# Interface mutations in a minibinder designed against a bacterial aldolase

## The starting design

The starting design was a helical minibinder of 76 residues, modelled against a putative bacterial 4-hydroxy-4-methyl-2-oxoglutarate aldolase.

Target sequence: MRDDLLARAAHLGASTVHEAAGRIGALPSSITALYREQPAIAGRAATVLCPDGDNLWLHRAIYTAAPGEVLVVEVGTGEDFGYWGEIMATAAQERGIAGLVISGCVRDAVQMQRLGFPVFSTGTCIRGTVKDPLRPGAIGGRLRLGDVLVSPGDLVVGDADGVVVVPAEQAEAAVAAGEARERKEAGVMEQLRAGGTTLEIFGLPAGGGVQ

Starting binder sequence: SKEEWKKYMKTQVLKYIAYAKKNKELFPDLLKEVLSKKTAEEKFEVLYKYFEKNKDKHIQNLQIYNKLKIIKRKLQ

The predicted pose of the binder on its target:
């Protein structure tokens, strides 16, 4: 059922979805959860392209995204700006935006933790942005974050380990495969507690040494 | 729209039920009551009241309460 897809994805987590989708869509490890004990997210991507050091298109995107969507933002080479902060997080929460994934820095981390607004960024930076309507940007375009292409509507899953993006047309299959993987892993855990080894369980060579 | 907010509410109900199942010791008595309800709307009200009452216990409760509060306001 489509209504429960995102809840199932959030339960599985980014690593499980990544593996189940065929080891695709892992965003760069530099894009990490902003604060400790940050809520996990799962949502459809609302894509934004910002010019370097300019967050006008990101401000606009708060009001075009639907409740439950995740803003996914490419900032080109201008990482060291605070593209997002408490005011924007407050506005986004009022719009039901589930979180932010950005290839640049943000600020107001303590305030976003108190709000419970999840952010995945390359870190924090206090440097302010400009808002120039003449600079090129976009909402609803295709993005590149590292080697991952992100299109509007793609499945985004983020947690303490990072972020995965799965193409929209593969999302249901990836989540179903992830649930099967989770069941197999439960069996593996039982075997380990009973004295099995990962080498035995996964059929891995023990090496050439004595045992 | 209210239909979008209702869909979002239903998704959040499922998410927080799953989260509570994974973290039972953090949310005493929550699962028993929420699972006793039939509709997403009823389950939402159980979640809302639980996290409203317990918002100061843990940062996670405050975060959840803040999201549920917005949803409740939008559906009124």
């Amino acid at each position: 059922m489509r209504d429960d897809l995102l809840a199932r994805a959030a339960h599985l987590g980014a690593s499980t979805v990544h593996e189940a989708a065929g080891r695709i869509g892992a965003l760069p490890s530099s894009i990490t959860a902003l604060y400790r004990e940050q809520p996990a997210i799962a949502g459809r991507a609302a894509t934004v392209l910002c010019p370097d050091g300019d967050n006008l298109w990101l401000h606009r995107a708060i009001y075009t995204a639907a409740p439950g969507e995740v803003l996914v933002v490419e900032v080109g080479t201008g990482e060291d700006f605070g593209y997002w902060g408490e005011i924007m997080a407050t506005a986004a929460q009022e719009r039901g935006i589930a979180g932010l994934v950005i290839s640049g820095c943000v600020r107001d981390a303590v305030q976003m933790q108190r709000l419970g607004f999840p952010v995945f960024s390359t870190g924090t930076c206090i440097r302010g942005t400009v808002k120039d309507p003449l600079r090129p940007g976009a909402i609803g375009g295709r993005l590149r974050l590292g080697d991952v292409l992100v299109s509007p509507g793609d499945l985004v899953v983020g947690d303490a380990d990072g972020v995965v993006v799965v193409p929209a047309e593969q999302a249901e299959a990836a989540v179903a495969a992830g649930e099967a993987r989770e069941r197999k892993e439960a069996g593996v855990m039982e075997q380990l507690r009973a004295g099995g080894t990962t080498l035995e369980i996964f059929g891995l060579p023990a090496g050439g040494g004595v045992q | 729209s209210k239909e979008e907010w209702k869909k979002y509410m239903k998704t959040q109900v499922l998410k927080y039920i799953a989260y509570a199942k994974k973290n039972k010791e953090l949310f005493p008595d929550l699962l028993k009551e929420v699972l006793s309800k039939k509709t997403a709307e009823e389950k939402f009200e159980v979640l809302y009241k639980y996290f409203e009452k317990n918002k100061d216990k843990h940062i996670q409760n405050l975060q959840i309460y803040n999201k549920l509060k917005i949803i409740k306001r939008k559906l009124q």

The binder met the target through helices 1 and 4. On helix 1, Glu4, Trp5 and Tyr8 gathered around target Pro67, while Thr11, Leu14 and Lys15 reached target Leu6, Asp4 and Ala40, respectively. On helix 4, Gln60 and Gln63 faced target loops, Ile70 lay against target Gln93 and Glu94, and Arg73 and Lys74 formed salt bridges with that glutamate.

All structures and effects on binding were computed, not measured. Each variant was built on and compared with the reference, the best design up to that point.

## The interface rim and the face of helix 1

The first variant changed binder isoleucine 59 to phenylalanine and lysine 67 to threonine. Ile59 had grazed target Glu37, Gln113 and Arg114, and Lys67 had brushed Ala98. Predicted binding was essentially unchanged. Phe59 rested on target Gln113 and Arg114 while Thr67 made no lasting contact, an exchange with no evident net benefit.

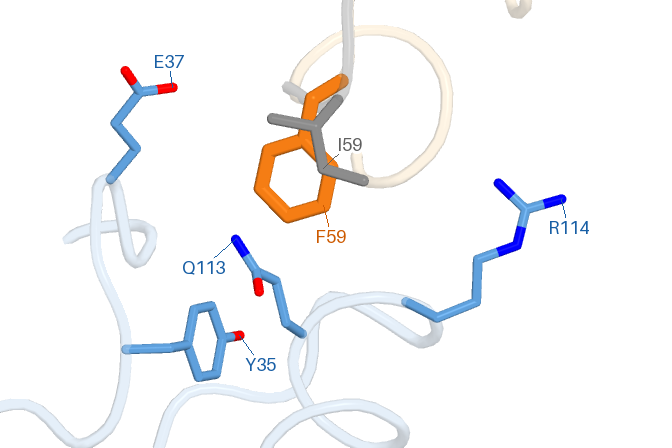
Isoleucine 59 to phenylalanine near target Tyr35, Glu37, Gln113 and Arg114, with the old side chain gray, the new one orange and target residues blue. Each close-up shows one of several predicted models, with close polar atoms joined by dashes; some don't hold up in repeat predictions, and the text doesn't count them.

Mutation of glutamate 52 to lysine reversed a charge on binder helix 3, at a position with no persistent target contact. The variant scored about level with the reference. The lysine also stayed clear of the target, which probably explained the indifference.

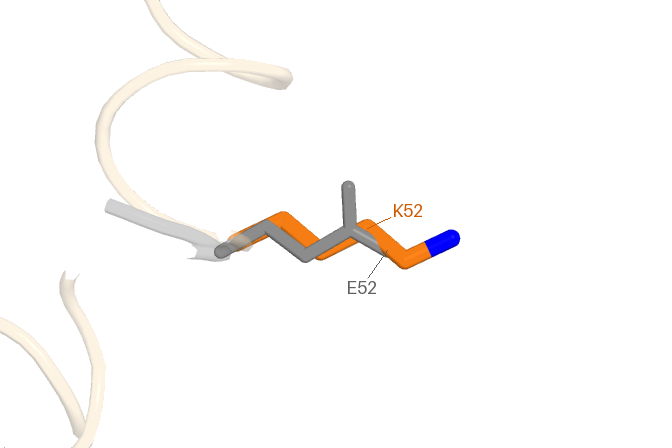
Glutamate 52 to lysine, with no target residue near enough to draw.

Tyrosine 8 to arginine was paired with threonine 11 to lysine. Tyr8 had covered target Pro67, Gly68 and Gly96, and Thr11 had touched Leu6. This variant was predicted to bind more weakly and could not be placed reliably. Flexible, charged side chains may have suited these nonpolar surfaces poorly, although neither mutation was tested alone.

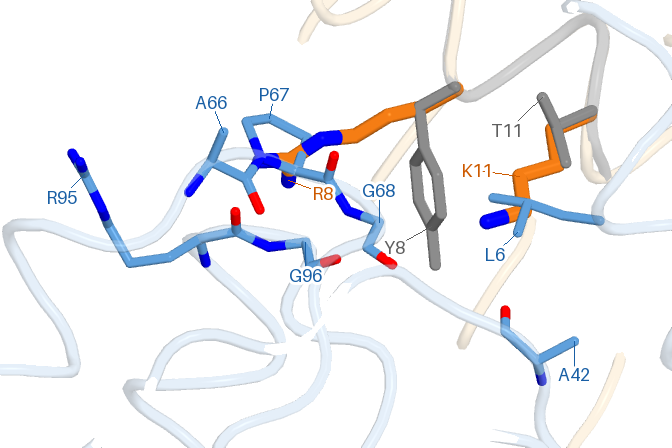
Tyrosine 8 to arginine and threonine 11 to lysine, overlaid on the earlier pose near target Leu6, Pro67, Gly68 and Gly96.

Another variant changed leucine 14 to phenylalanine and alanine 18 to glutamine. Leu14 had leaned on target Asp4, whereas Ala18 had no regular partner. The pair was expected neither to help nor to hurt. Its placement was uncertain, so the result only hinted that position 14 could accept a larger hydrophobic group.

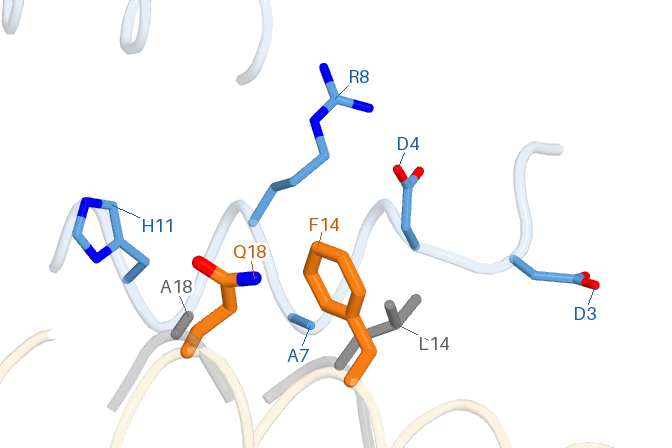
Leucine 14 to phenylalanine and alanine 18 to glutamine near target Asp3, Asp4, Ala7, Arg8 and His11.

Proline 28 to lysine altered a binder loop residue that did not engage the target. Predicted affinity stayed about the same. Lys28 likewise found no partner, and binder Thr11 lost its contact with target Leu6 at no apparent cost.

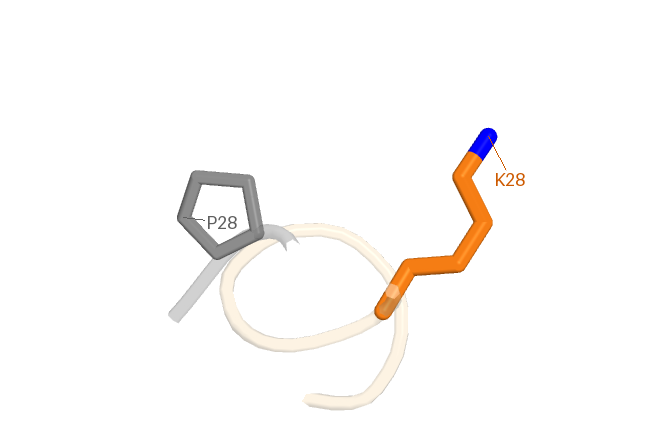
Proline 28 to lysine, with the old binder overlaid on the new pose and no target residue in range.

Glutamine 60 to histidine replaced a side chain hydrogen-bonded to target Glu37. By the score, the variant was comparable to the reference. The model left its position unresolved, so it was unclear whether histidine preserved the bond. The starting design remained the reference.

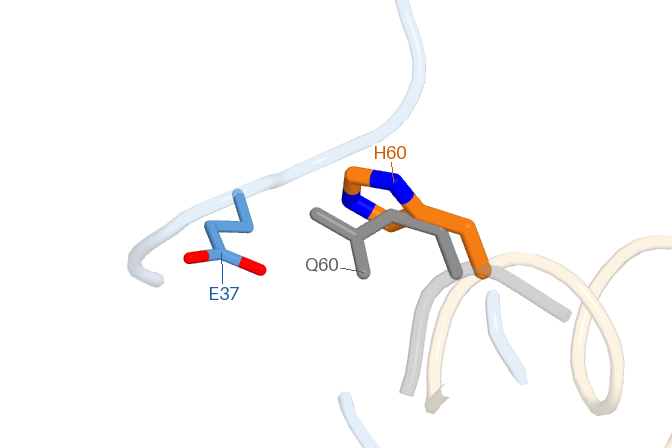
Glutamine 60 to histidine beside target Glu37.

## The surroundings of target Asp3 and Glu94

Methionine 9 to arginine and asparagine 61 to tyrosine were introduced together, at binder positions without stable target contacts. The variant was predicted to bind more tightly and became the reference. Neither new residue engaged the target, but binder Lys10 gained a salt bridge to target Asp3 while Gln60 lost its hydrogen bond to Glu37. A small shift in seating could have accounted for the gain, which could not be assigned to either mutation.

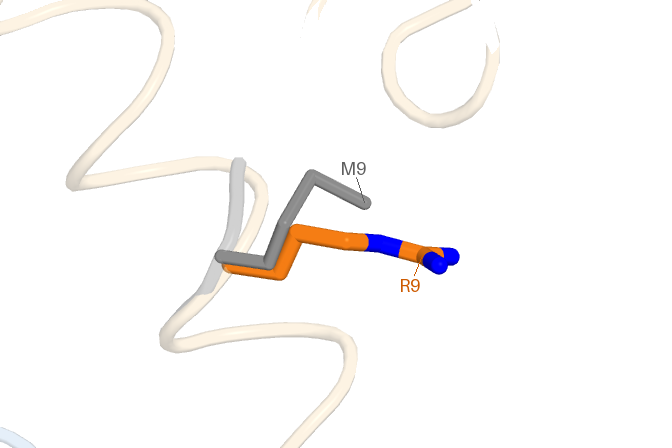
Methionine 9 to arginine, with no target residue close enough to show.

Tyrosine 8 to tryptophan was then combined with lysine 10 to glutamate. Tyr8 had sat over target Pro67, Gly68 and Gly96, and Lys10 had paired with Asp3. Predicted binding was weaker, and no dependable pose emerged. Glutamate may have repelled target Asp3, or the larger ring may have fitted badly.

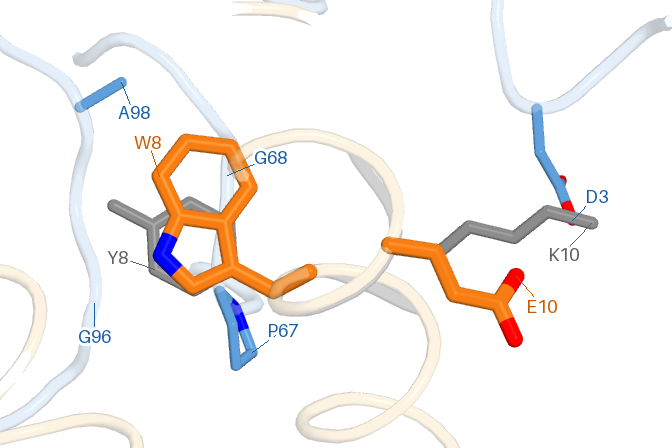
Tyrosine 8 to tryptophan and lysine 10 to glutamate near target Asp3, Pro67, Gly68, Gly96 and Ala98.

Lysine 10 to arginine altered the same partner of target Asp3. It left predicted affinity about where it was, and the reference stood. Arginine kept both the packing and the salt bridge, suggesting that either positive side chain could serve.

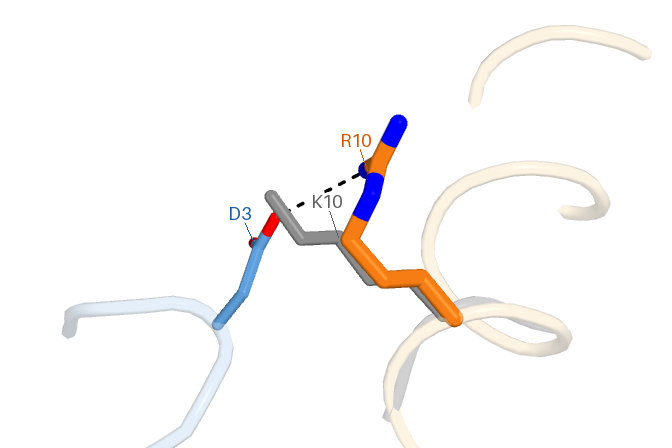
Lysine 10 to arginine beside target Asp3.

On helix 4, mutation of arginine 73 to tyrosine replaced a residue salt-bridged to target Glu94. It was expected to reduce affinity sharply, and the binder's placement became uncertain. A neutral ring could not supply the ion pair, which binder Lys74 apparently could not make up for.

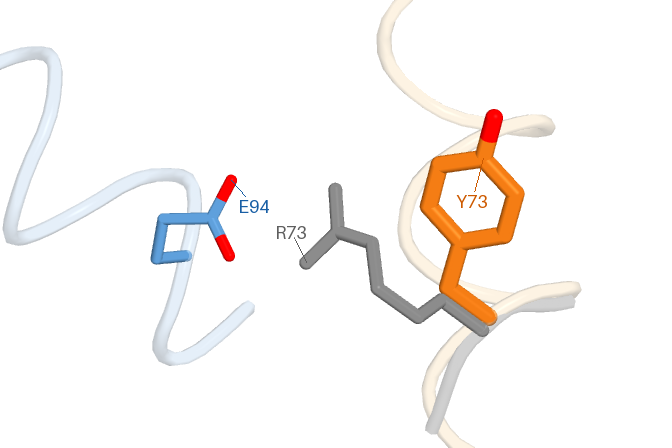
Arginine 73 to tyrosine beside target Glu94.

## Binder positions 14 and 63

Leucine 14 to phenylalanine returned, now with glutamine 63 to lysine. Leu14 had contacted target Asp4, while Gln63 had nestled against Pro39 and Gly116 and hydrogen-bonded to the Gln113 backbone. The variant was inferior by the score and lacked a well-defined pose. The earlier tolerance of Phe14 cast suspicion on Lys63, but that result came with a different partner mutation and reference.

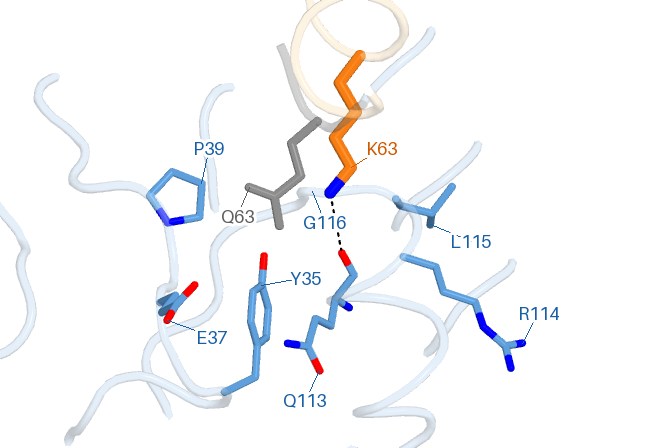
Glutamine 63 to lysine among target residues including Pro39, Gln113, Arg114 and Gly116.

The same positions, with the same original contacts, were next changed from leucine 14 to serine and glutamine 63 to leucine. Predicted binding was much weaker, with no trustworthy placement. Serine offered less packing surface and leucine could not form the side-chain hydrogen bond, so either might have contributed.

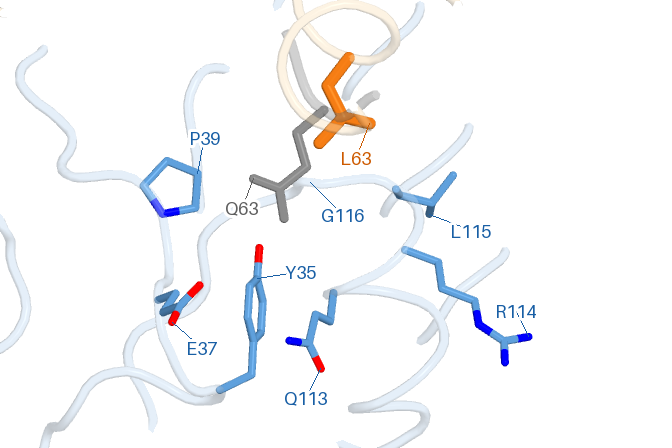
Glutamine 63 to leucine among target residues including Pro39, Gln113, Arg114 and Gly116.

Leucine 14 to arginine changed the residue lying on target Asp4 by itself. This variant was predicted to bind far more weakly, and its pose was unreliable. Although target Asp3 and Asp4 might have seemed to invite a positive charge, the position apparently needed hydrophobic bulk, against the target or within the binder.

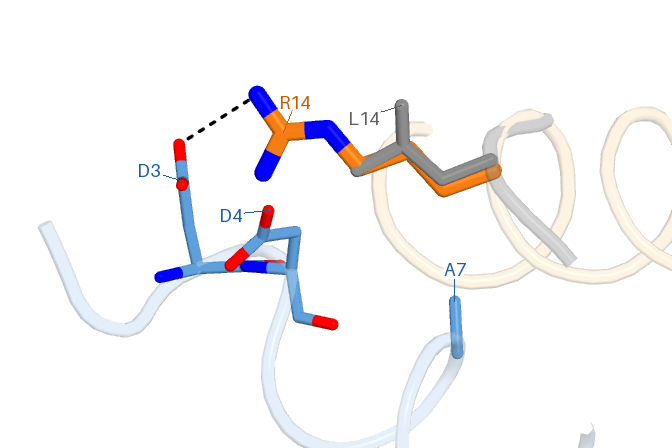
Leucine 14 to arginine near target Asp3, Asp4 and Ala7.

## Helix 1, its adjoining loop and helix 4

Lysine 10 to arginine was revisited alongside lysine 24 to proline. Lys10 had bridged to target Asp3, and Lys24 lay in a loop without sustained target contact. The combination was expected to enhance affinity and became the reference. Arg10 retained the salt bridge, and Pro24 stayed off the target. Because Arg10 alone had been neutral on the same reference, the gain probably came from the proline or the pairing, perhaps through a stiffer loop.

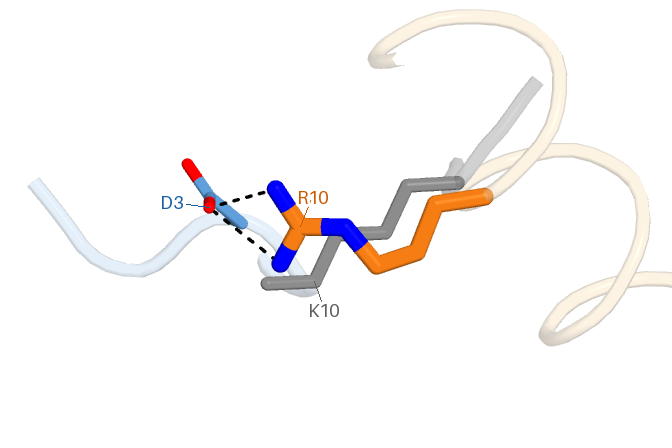
Lysine 10 to arginine facing target Asp3.

Lysine 22 to asparagine shortened a side chain that had only skimmed target His11. The mutation was expected to hurt binding. Nevertheless, Asn22 lay against target His11 and hydrogen-bonded to it, and binder Leu14 gained contact with Asp3, while binder Lys15 lost its bond to the Ala40 backbone. These mixed changes did not clearly explain the decline.

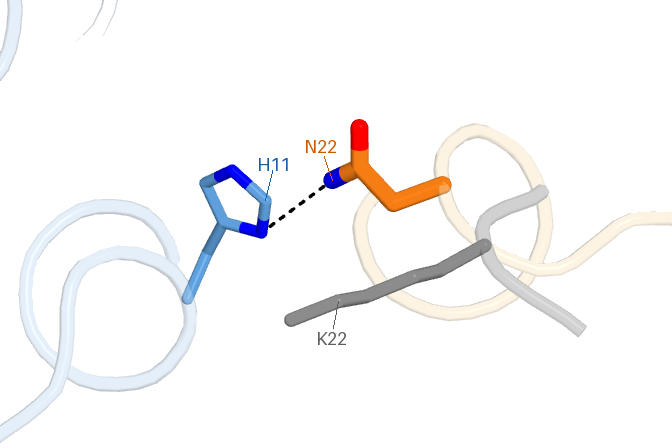
Lysine 22 to asparagine beside target His11.

Tryptophan 5 to tyrosine changed the ring that spanned target Pro67, Glu94, Arg95 and Gly96. Predicted binding was far weaker, and the model did not settle on a clear pose. Tyrosine was probably too small to cover the surface reached by the indole.

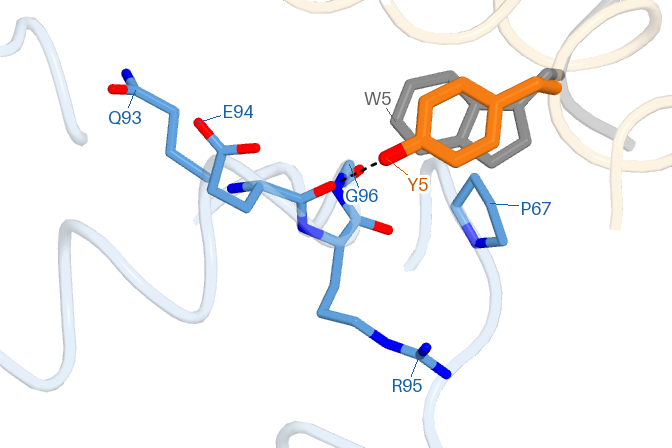
Tryptophan 5 to tyrosine near target Pro67, Gln93, Glu94, Arg95 and Gly96.

Glutamine 60 to leucine was paired with leucine 62 to glutamine. The original residues made only glancing contact with target Glu37 and Arg114, respectively. The variant proved inferior by the score. Neither replacement held a target contact, and so little was lost that the cause may have lain within the binder, for example in its helix packing.

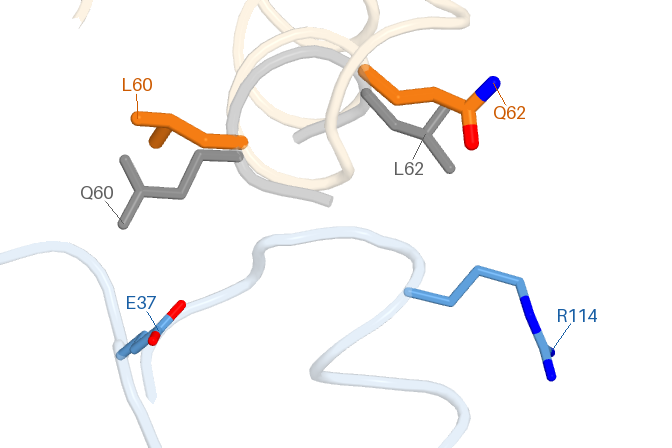
Glutamine 60 to leucine and leucine 62 to glutamine near target Glu37 and Arg114.

Lysine 15 to methionine replaced a residue hydrogen-bonded to the backbone of target Ala40. The variant was predicted to bind much more tightly and became the reference. Met15 gave up that bond and settled against Ala7 on a target helix. A flexible nonpolar side chain probably suited this surface better than a charge that was costly to strip of water.

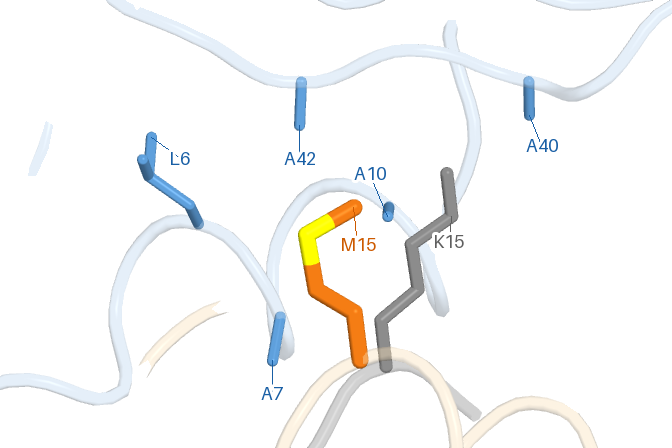
Lysine 15 to methionine near target Leu6, Ala7, Ala10, Ala40 and Ala42.

## The resulting interface

This variant was the best overall, far superior to the start by the score, and had a confidently modelled interface. It carried Arg9, Arg10, Met15, Pro24 and Tyr61.

Final binder sequence: SKEEWKKYRRTQVLMYIAYAKKNPELFPDLLKEVLSKKTAEEKFEVLYKYFEKNKDKHIQYLQIYNKLKIIKRKLQ

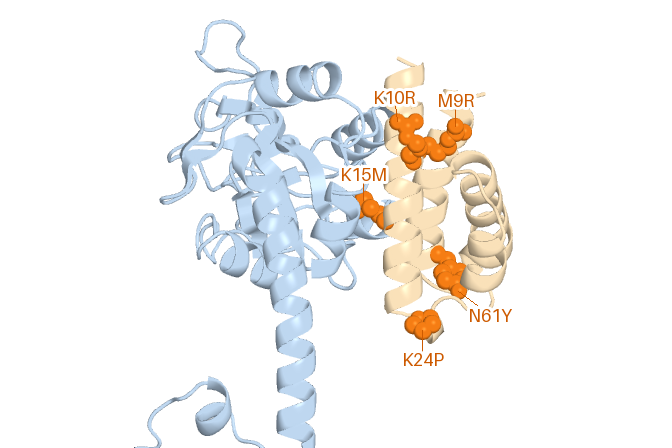
The final complex, with the target pale blue, the binder pale orange and side chains differing from the start as orange spheres.

On helix 1, the predictions favored tryptophan at position 5 over the target patch around Pro67 and Gly96, with Tyr8 beside it. They also favored hydrophobic residues at positions 14 and 15, against target Asp4 and Ala7, and lysine or arginine at position 10, opposite Asp3. Lysine was preferred to asparagine at position 22, where it finally hydrogen-bonded to the target His11 backbone.

On helix 4, they favored Arg73 against target Glu94, accompanied by Ile70 and Lys74, which were never varied. Glutamine appeared preferable at position 63, bonded to the target Gln113 backbone, although this position, like position 8, was only tested in double mutants.

The clearest changes to avoid, by these predictions, were shrinking Trp5, placing arginine at position 14 and exchanging Arg73 for a neutral ring.